Mutating a minibinder against a Bacteroidota ribonuclease inhibitor

A phenylalanine on one of the target's helices was the most distinctive residue of this site, with both a helix and a loop of the starting binder resting against it. The target was a ribonuclease inhibitor from Bacteroidota, possibly a single domain of it, and the binder had 76 residues.

Target sequence: MKINKETKALTIQGDLITDIHSFYQQINCLFMHQEDWRIGDSLDALEDLLYGNYGILKLHNGIELIWKNHQSSANALGLELTRNYYLKKIEPGSRFNKPFFKQQLAELEAGRGLTYFDKIVEIIRSHENVQLYLV

Starting binder: QRRLYRLKRLFRQYLENEGITEEELREILRELVEAFKNEEELEEFKQYFTQRYPPTERMEQFFRRLREAYEAKRAQ

Here is the predicted structure of the unmutated complex.
């Protein structure tokens, strides 16, 4: 299989990201255009994409991922969204591990936790095949 | 390294969800012990989680069982 030696540039339109789903819509559009399947709306799915080199990652040695208007995304995926994300996991009837997520929520409220935006950035930056630019 | 990545994901799911069976947990333990080349890889796996998550009873119990299974395998 031939791998394109040139780095491919992909652009996230950060001002179009208003929630978790809209973020993954952009990821699927940018990375999975050629595939007949899509990743789900989860941090695990994002990790799987980047580690597994699915989609456009199969065709290039590296990706420059340019996140335009990233502050808009950071605000949309910020403290309020992240708090509600954890609160949903600890609701009565949830099948998630409630003590685990209560602790994550406590760390967030204490100012030591990561927002959902921060978690995405950490995941992307932990993969050497992708260079992230926040602009 | 792909095997260890998959096992990290499975263990994260174990931490985050109810309903993981004992059989599933034993499978994760067996696969981890088989995948580690040495004790350093076991410690790196443990450190990955202890650096990212506050300690929980589930996590502490799992790492105790992992250590026991690893040492039992090495004694063969």
């Amino acid at each position: 299989m031939k791998i394109n030696k040139e780095t491919k540039a992909l652009t996230i339109q950060g001002d179009l990201i208003t929630d978790i789903h809209s973020f993954y819509q952009q990821i699927n559009c940018l990375f999975m255009h050629q595939e007949d399947w899509r990743i789900g709306d989860s941090l695990d799915a994002l990790e799987d994409l980047l580690y597994g080199n699915y989609g456009i990652l199969k065709l290039h040695n590296g990706i420059e991922l340019i996140w335009k208007n990233h502050q808009s995304s950071a605000n949309a995926l910020g403290l309020e969204l992240t708090r509600n994300y954890y609160l949903k996991k600890i609701e009565p009837g949830s099948r998630f591990n409630k003590p685990f997520f209560k602790q994550q929520l406590a760390e967030l409220e204490a100012g030591r936790g990561l927002t959902y935006f921060d978690k995405i950035v950490e995941i992307i930056r932990s993969h050497e095949n992708v260079q992230l630019y926040l602009v | 390294q792909r095997r260890l990545y998959r096992l990290k994901r499975l263990f994260r799911q174990y931490l985050e969800n109810e309903g993981i069976t004992e059989e599933e947990l034993r499978e994760i333990l067996r696969e981890l012990v088989e995948a580690f080349k040495n004790e350093e890889e076991l410690e790196e796996f443990k450190q990955y989680f202890t650096q990212r998550y506050p300690p929980t009873e589930r996590m502490e119990q799992f790492f105790r069982r992992l250590r026991e299974a690893y040492e039992a395998k090495r004694a063969q």

That phenylalanine was the target's F100. Beside it lay a loop carrying R95 and N97, while another helix presented the acidic D44, E47 and D48 along with Y51. All structures and effects on binding described here came from computation, with no experiment behind them. Each round mutated the best design so far, called the baseline, and was compared with it.

The first round made R58Q in the binder's fourth helix, where the arginine only grazed the target's N97. With this mutation, engagement was predicted to be greatly enhanced, and the variant became the baseline. The glutamine lay lightly against N97 and F100, and the binder's Y53 gained contact with the target's Q104, while binder Q1 and Y5 lost some contact. A shorter, neutral side chain may have let this end settle better, though the contacts hardly explained so large a gain.

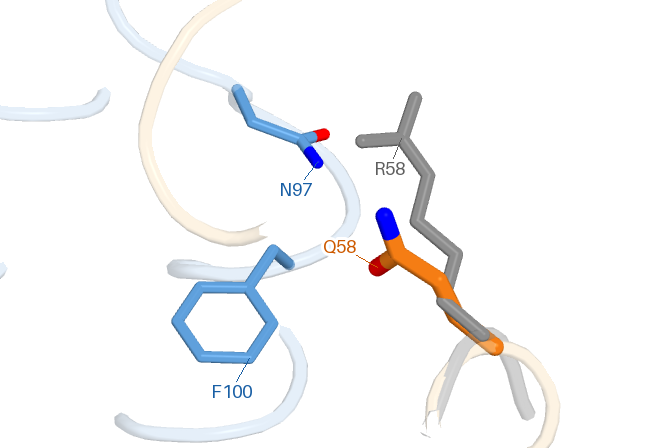
R58Q near target N97 and F100, with the old binder laid onto the new pose, the old side chain gray, the new one orange and target residues blue. Here and below, any dashes link polar atoms that lie close in one sampled model; the discussion ignores those that don't recur across predictions.

Next door, E57K reversed the charge of a glutamate that only brushed the target's Q103. The binder bearing it was predicted to engage far less tightly than the baseline, and could not be placed reliably on the target. So faint an original contact offered no explanation, although the charge may have mattered within the binder itself.

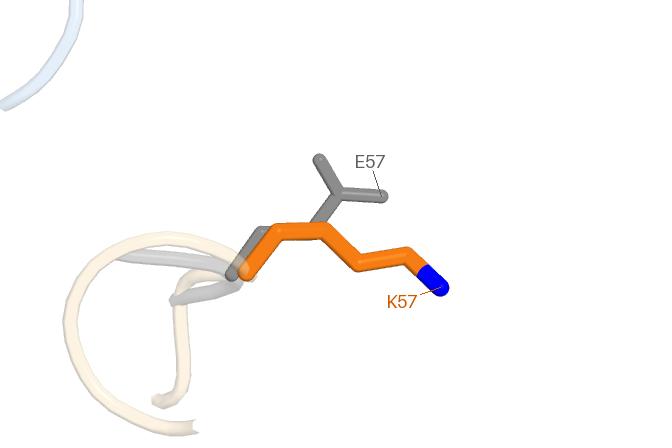
E57K laid onto the earlier pose, with no target residue close enough to draw.

Round three, Y53F, removed the hydroxyl from a binder loop tyrosine resting against the target's F100 and Q104. The computed effect on binding was strongly unfavorable, and no dependable bound structure emerged. The tyrosine had shown no hydrogen bond to the target, so the interface did not reveal why this small change cost so much.

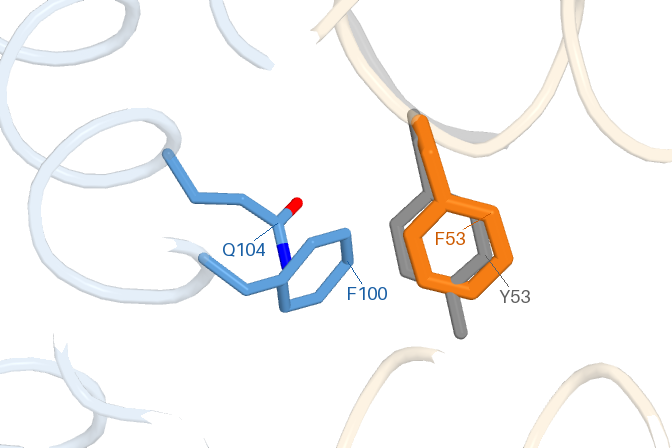
Y53F beside target F100 and Q104.

Round four combined R52M/E68A. R52, in the binder's third helix, formed a salt bridge with the target's E47, leaned on E122 and hydrogen-bonded to S126, whereas E68 had no lasting contact. Versus the baseline, the pair was predicted to bind far worse, with its placement left uncertain. Methionine may have replaced the arginine's polar contacts with too little, but a stabilizing role for E68 could not be excluded.

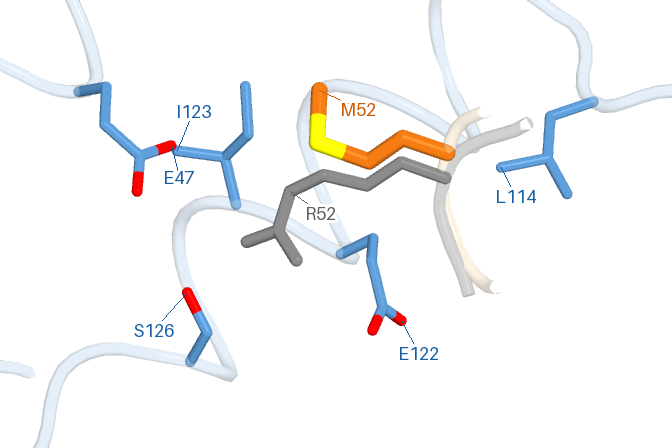
R52M laid onto the earlier pose, near target E47, L114, E122, I123 and S126.

Y5R, in the binder's first helix, replaced a tyrosine that hydrogen-bonded to the side chain and backbone of the target's D48 and lay against Y51. In silico, affinity was about unchanged, and the baseline stayed. The arginine kept the Y51 contact without bonding to D48, suggesting that those hydrogen bonds were dispensable in this design.

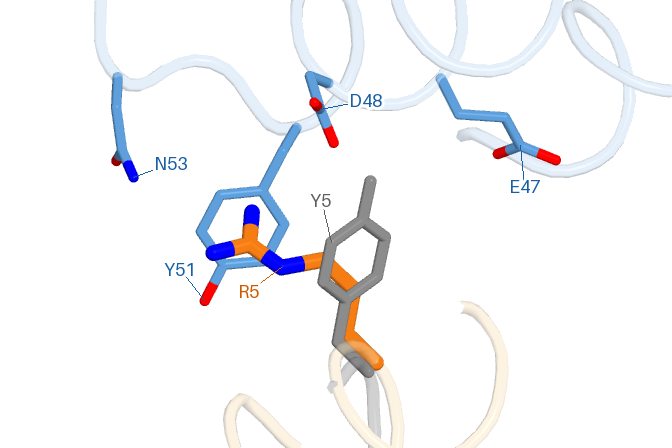
Y5R near target E47, D48 and Y51.

N17D put a negative charge in the loop after the binder's first helix, where the asparagine skimmed the target's R95, F96 and N97. Engagement was expected to be severely impaired, and the model found no convincing way to seat the variant. A nearby target arginine was evidently no guarantee that an acid would help. Perhaps the amide supported the turn, or a charge between binder E16 and E18 made it too acidic.

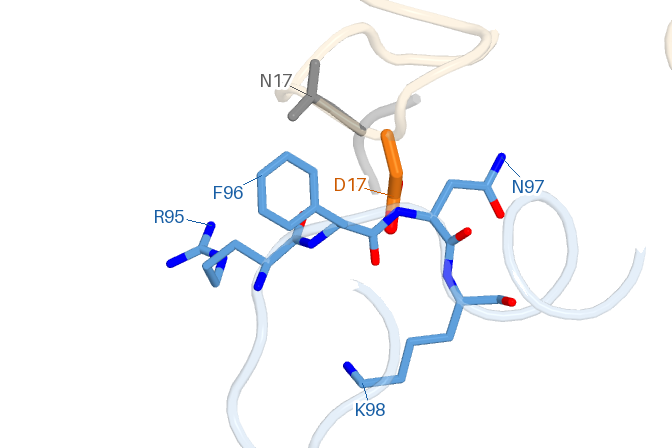
N17D laid onto the earlier pose, near target R95, F96, N97 and K98.

Round seven made E18L/R52F. The binder's loop residue E18 held the target's R95 through a salt bridge, close packing and a backbone hydrogen bond, while R52 reached E47, E122 and S126. This binder was predicted to engage about as tightly as the baseline, and was not carried forward. The leucine barely reached the target loop, but the phenylalanine nestled against the target's L43, K119, E122 and I123 and made a backbone hydrogen bond to K119. Other contacts shifted as well. New nonpolar packing may have offset the lost salt bridges, though neither mutation was tested alone.

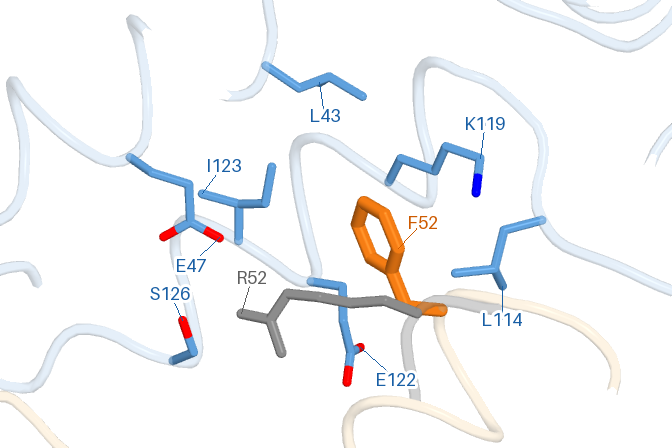
R52F among target L43, E47, L114, K119, E122, I123 and S126.

R12H altered a first-helix arginine that formed a salt bridge with the target's D44. Its predicted effect was highly unfavorable, leaving no trustworthy model of the complex. Histidine is shorter and mostly uncharged at neutral pH, so it probably could not sustain that bridge.

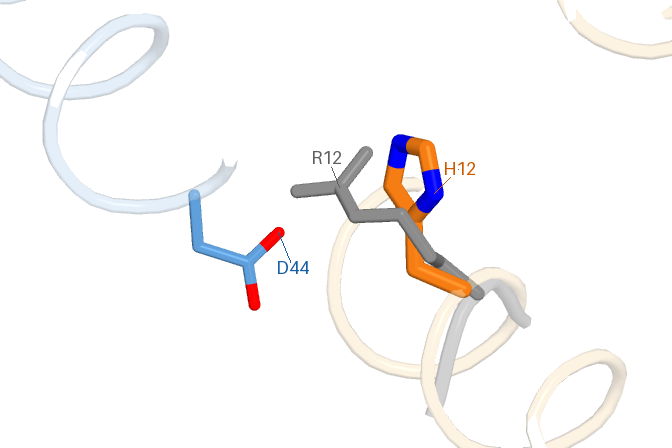
R12H laid onto the earlier pose, near target D44.

Round nine returned to the binder's E57, with its faint touch on the target's Q103, and made E57Q. Against the baseline, it was computed to bind far worse, again without a reliable placement. Glutamine keeps nearly the same shape, so this result and E57K together pointed to a need for the negative charge, for reasons the contacts did not show.

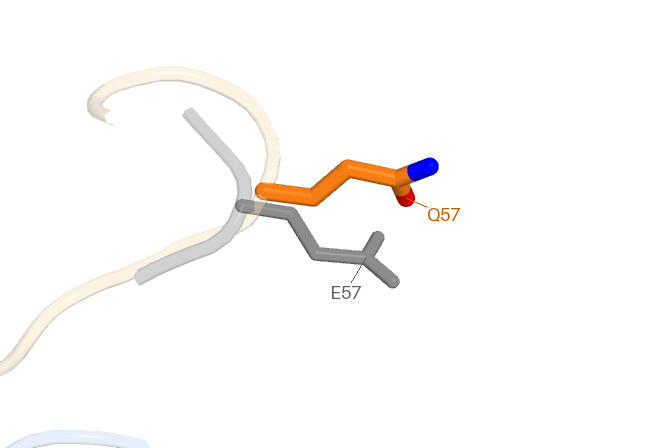
E57Q laid onto the earlier pose, with no target residue within drawing range.

R9Y/T56F introduced aromatic rings at separate sites. R9, in the first helix, had salt bridges to the target's D44 and D48, and the loop residue T56 sat against F100 and Q103. Modelled affinity fell. The tyrosine only grazed D44, while the phenylalanine kept the threonine's partners and added the target's P99, and binder Q13 gained a hydrogen bond to D44. The lost salt bridges were a plausible cause, but the pairing left that unresolved.

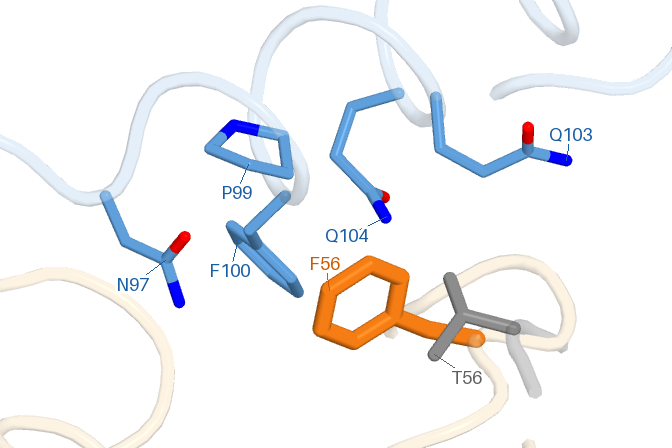
T56F near target N97, P99, F100, Q103 and Q104.

E16K/E18R turned two binder acids into bases. E16, at the end of the first helix, made a backbone hydrogen bond with the target's N97 and lay against F101, and E18 paired with R95. Engagement was predicted to suffer greatly, and the bound arrangement became uncertain. An arginine facing R95 could have been repelled, although either mutation might have been responsible.

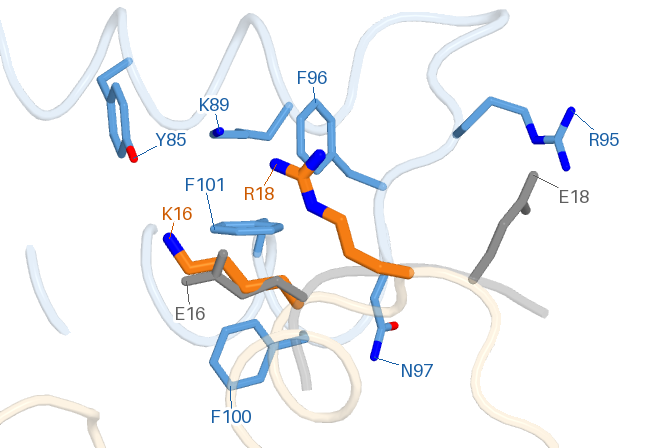
E16K/E18R laid onto the earlier pose, near target K89, R95, N97, F100 and F101.

Round twelve took E16K alone, changing the residue that met the target's N97 and F101 and had begun close to the like-charged D44. This binder was expected to engage far less tightly than the baseline, and it too lacked a credible placement. E16K was thus enough to cause a large loss without E18R. Whatever lysine offered D44, it may have been unwelcome near the basic target loop or the binder's own arginines.

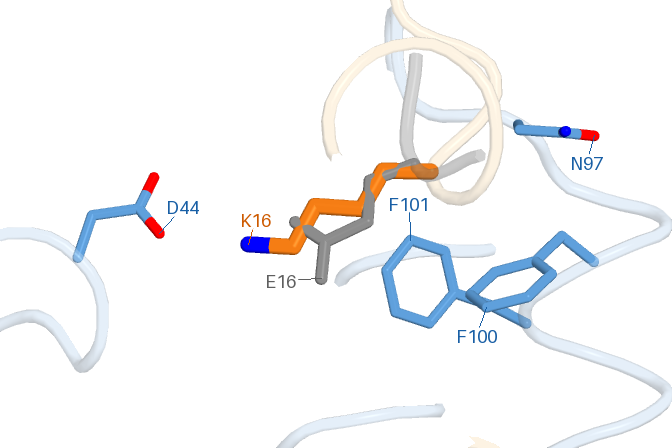
E16K laid onto the earlier pose, near target D44, N97, F100 and F101.

E18W put a bulky ring in place of the binder glutamate that held the target's R95. The computed effect was unfavorable. Tryptophan lay against the target's N97 and P99 instead, while binder R12 gained contact with E47 and binder P55 a backbone hydrogen bond to Q103. These apparently did not repay the loss of R95, a loss that R52F may have masked in the earlier leucine variant.

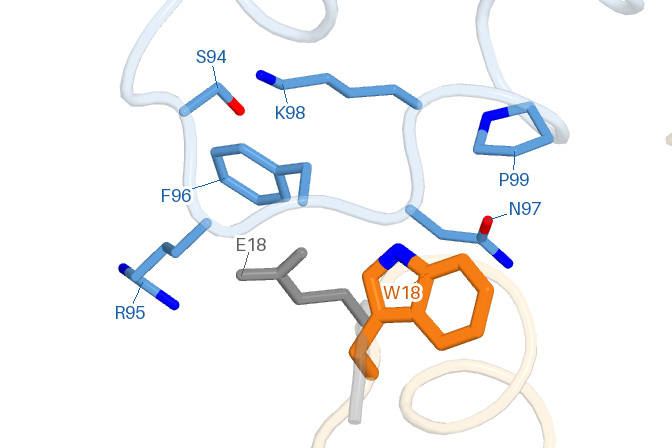
E18W beside the target stretch from S94 to P99, including R95 and N97.

Y5P revisited the binder tyrosine that bonded to the target's D48 and rested on Y51. Versus the baseline, it was predicted to bind about equally well, and was not kept. Proline still touched Y51, and binder R52 gained a hydrogen bond to the backbone of the target's E122. Proline usually disrupts helices, but was perhaps tolerated this close to the start of one.

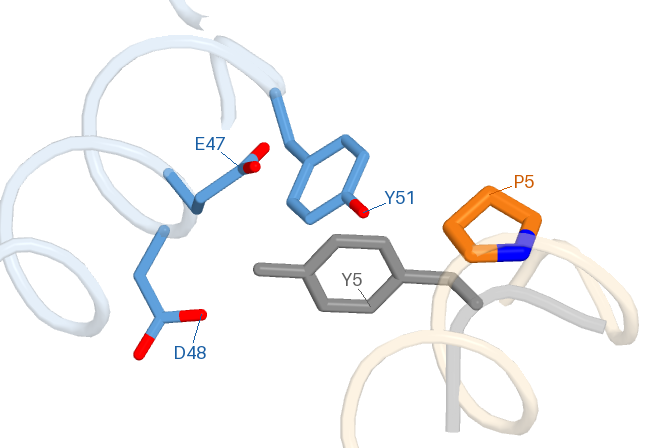
Y5P near target E47, D48 and Y51.

Round fifteen made Y53F/P55G in the loop between the binder's third and fourth helices. Y53 lay against the target's F100 and Q104, and P55 had no consistent contact. In silico, affinity rose, and this variant became the baseline. The phenylalanine kept both partners, and the glycine lightly touched the target's Q103 and E107. Hydrogen bonds appeared from binder T56 to Q104, from the E57 backbone to Q103 and from R52 to the E122 backbone, while P54 and T56 gave up some packing. Since Y53F alone had fared so poorly, glycine probably let the loop adjust around the phenylalanine. Whether P55G would have helped by itself remained untested.

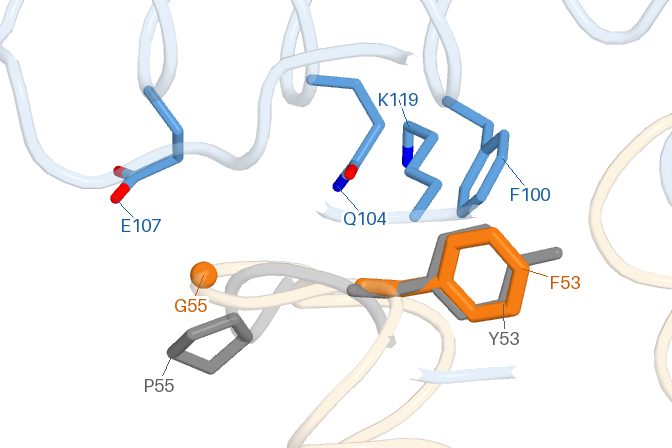
Y53F/P55G near target F100, Q104, E107 and K119.

Y5R was then repeated on the new baseline, where the tyrosine hydrogen-bonded to the target's D48 and touched Y51. This time engagement was predicted to be impaired. Arginine again kept only Y51, and binder R52 lost its packing against the target's E122. The cost of changing Y5 seemed to depend on the rest of the binder, perhaps because the altered loop seated it differently.

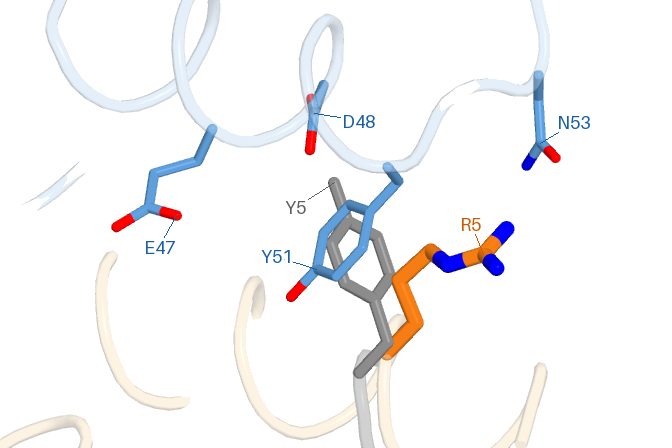
Y5R on the new baseline, near target E47, D48 and Y51.

G19P replaced a binder loop glycine that made no regular contact with the target. The binder bearing it was modelled as engaging less tightly than the baseline. Proline made no lasting contact either, although binder R2 came to rest on the target's Y51. The contacts did not explain the decline, but proline's rigid backbone may have strained the turn that presents E18.

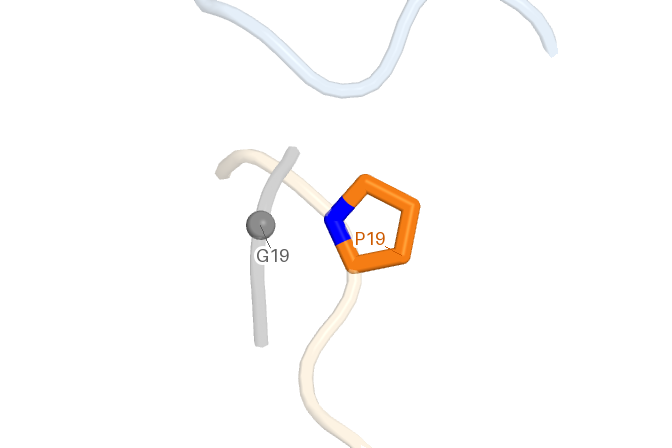
G19P, with no target residue near enough to be shown.

R12Y replaced the binder arginine that bridged to the target's D44 and now also lay against E47. The predicted effect was strongly unfavorable. Tyrosine only brushed the target's D44, E47 and I123. Binder R9 picked up a salt bridge to D44, but E16 lost contact with F100 and P54 lost its backbone hydrogen bond to Q104. As with histidine, the likely problem was the absence of a long, positive side chain at this position.

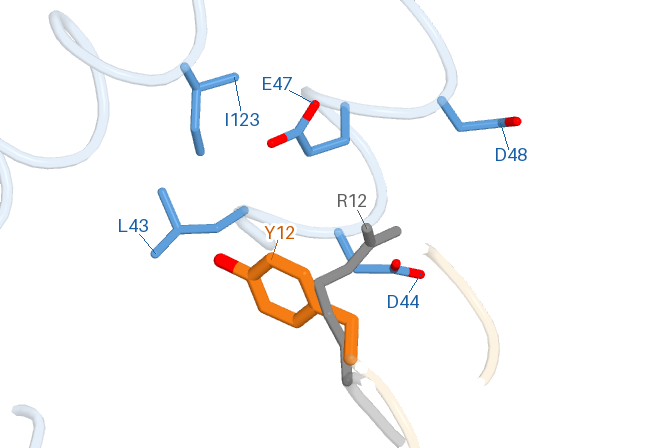
R12Y near target L43, D44, E47, D48 and I123.

The best design overall came from round fifteen and carried Y53F/P55G/R58Q. It was predicted to bind far better than the starting binder, with a confidently modelled interface.

Final binder: QRRLYRLKRLFRQYLENEGITEEELREILRELVEAFKNEEELEEFKQYFTQRFPGTEQMEQFFRRLREAYEAKRAQ

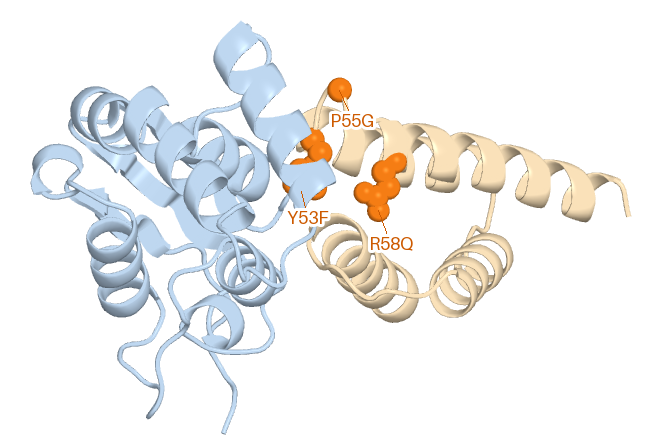
The final complex, with the target pale blue, the binder pale orange and side chains that differ from the start as orange spheres.

On the target's acidic helix, the predictions favored arginines: binder R12 facing D44 most clearly, and R9 facing D48 on weaker evidence. Binder R52 paired with E47 and reached E122, I123 and S126, although phenylalanine there was tolerated alongside E18L. Tyrosine remained the safest choice at binder position 5, beside the target's D48 and Y51. At the target loop, the predictions favored binder E18 for R95, with the backbones of L15 and E16 bonding to N97.

Around the target's F100, they favored packing from binder L15, F53 and T56, with F53 accompanied by a flexible G55 and the neutral Q58 hydrogen-bonding to N97. Binder P54, T56 and E57 supplied hydrogen bonds to the target's Q104 and Q103. The changes predicted to be worth avoiding were histidine or tyrosine at binder position 12, lysine at 16, aspartate at 17, tryptophan at 18, proline at 19, Y53F on its own and loss of the acid at 57. Several of those positions had little or no contact with the target, so a sparse set of contacts did not make a residue safe to change.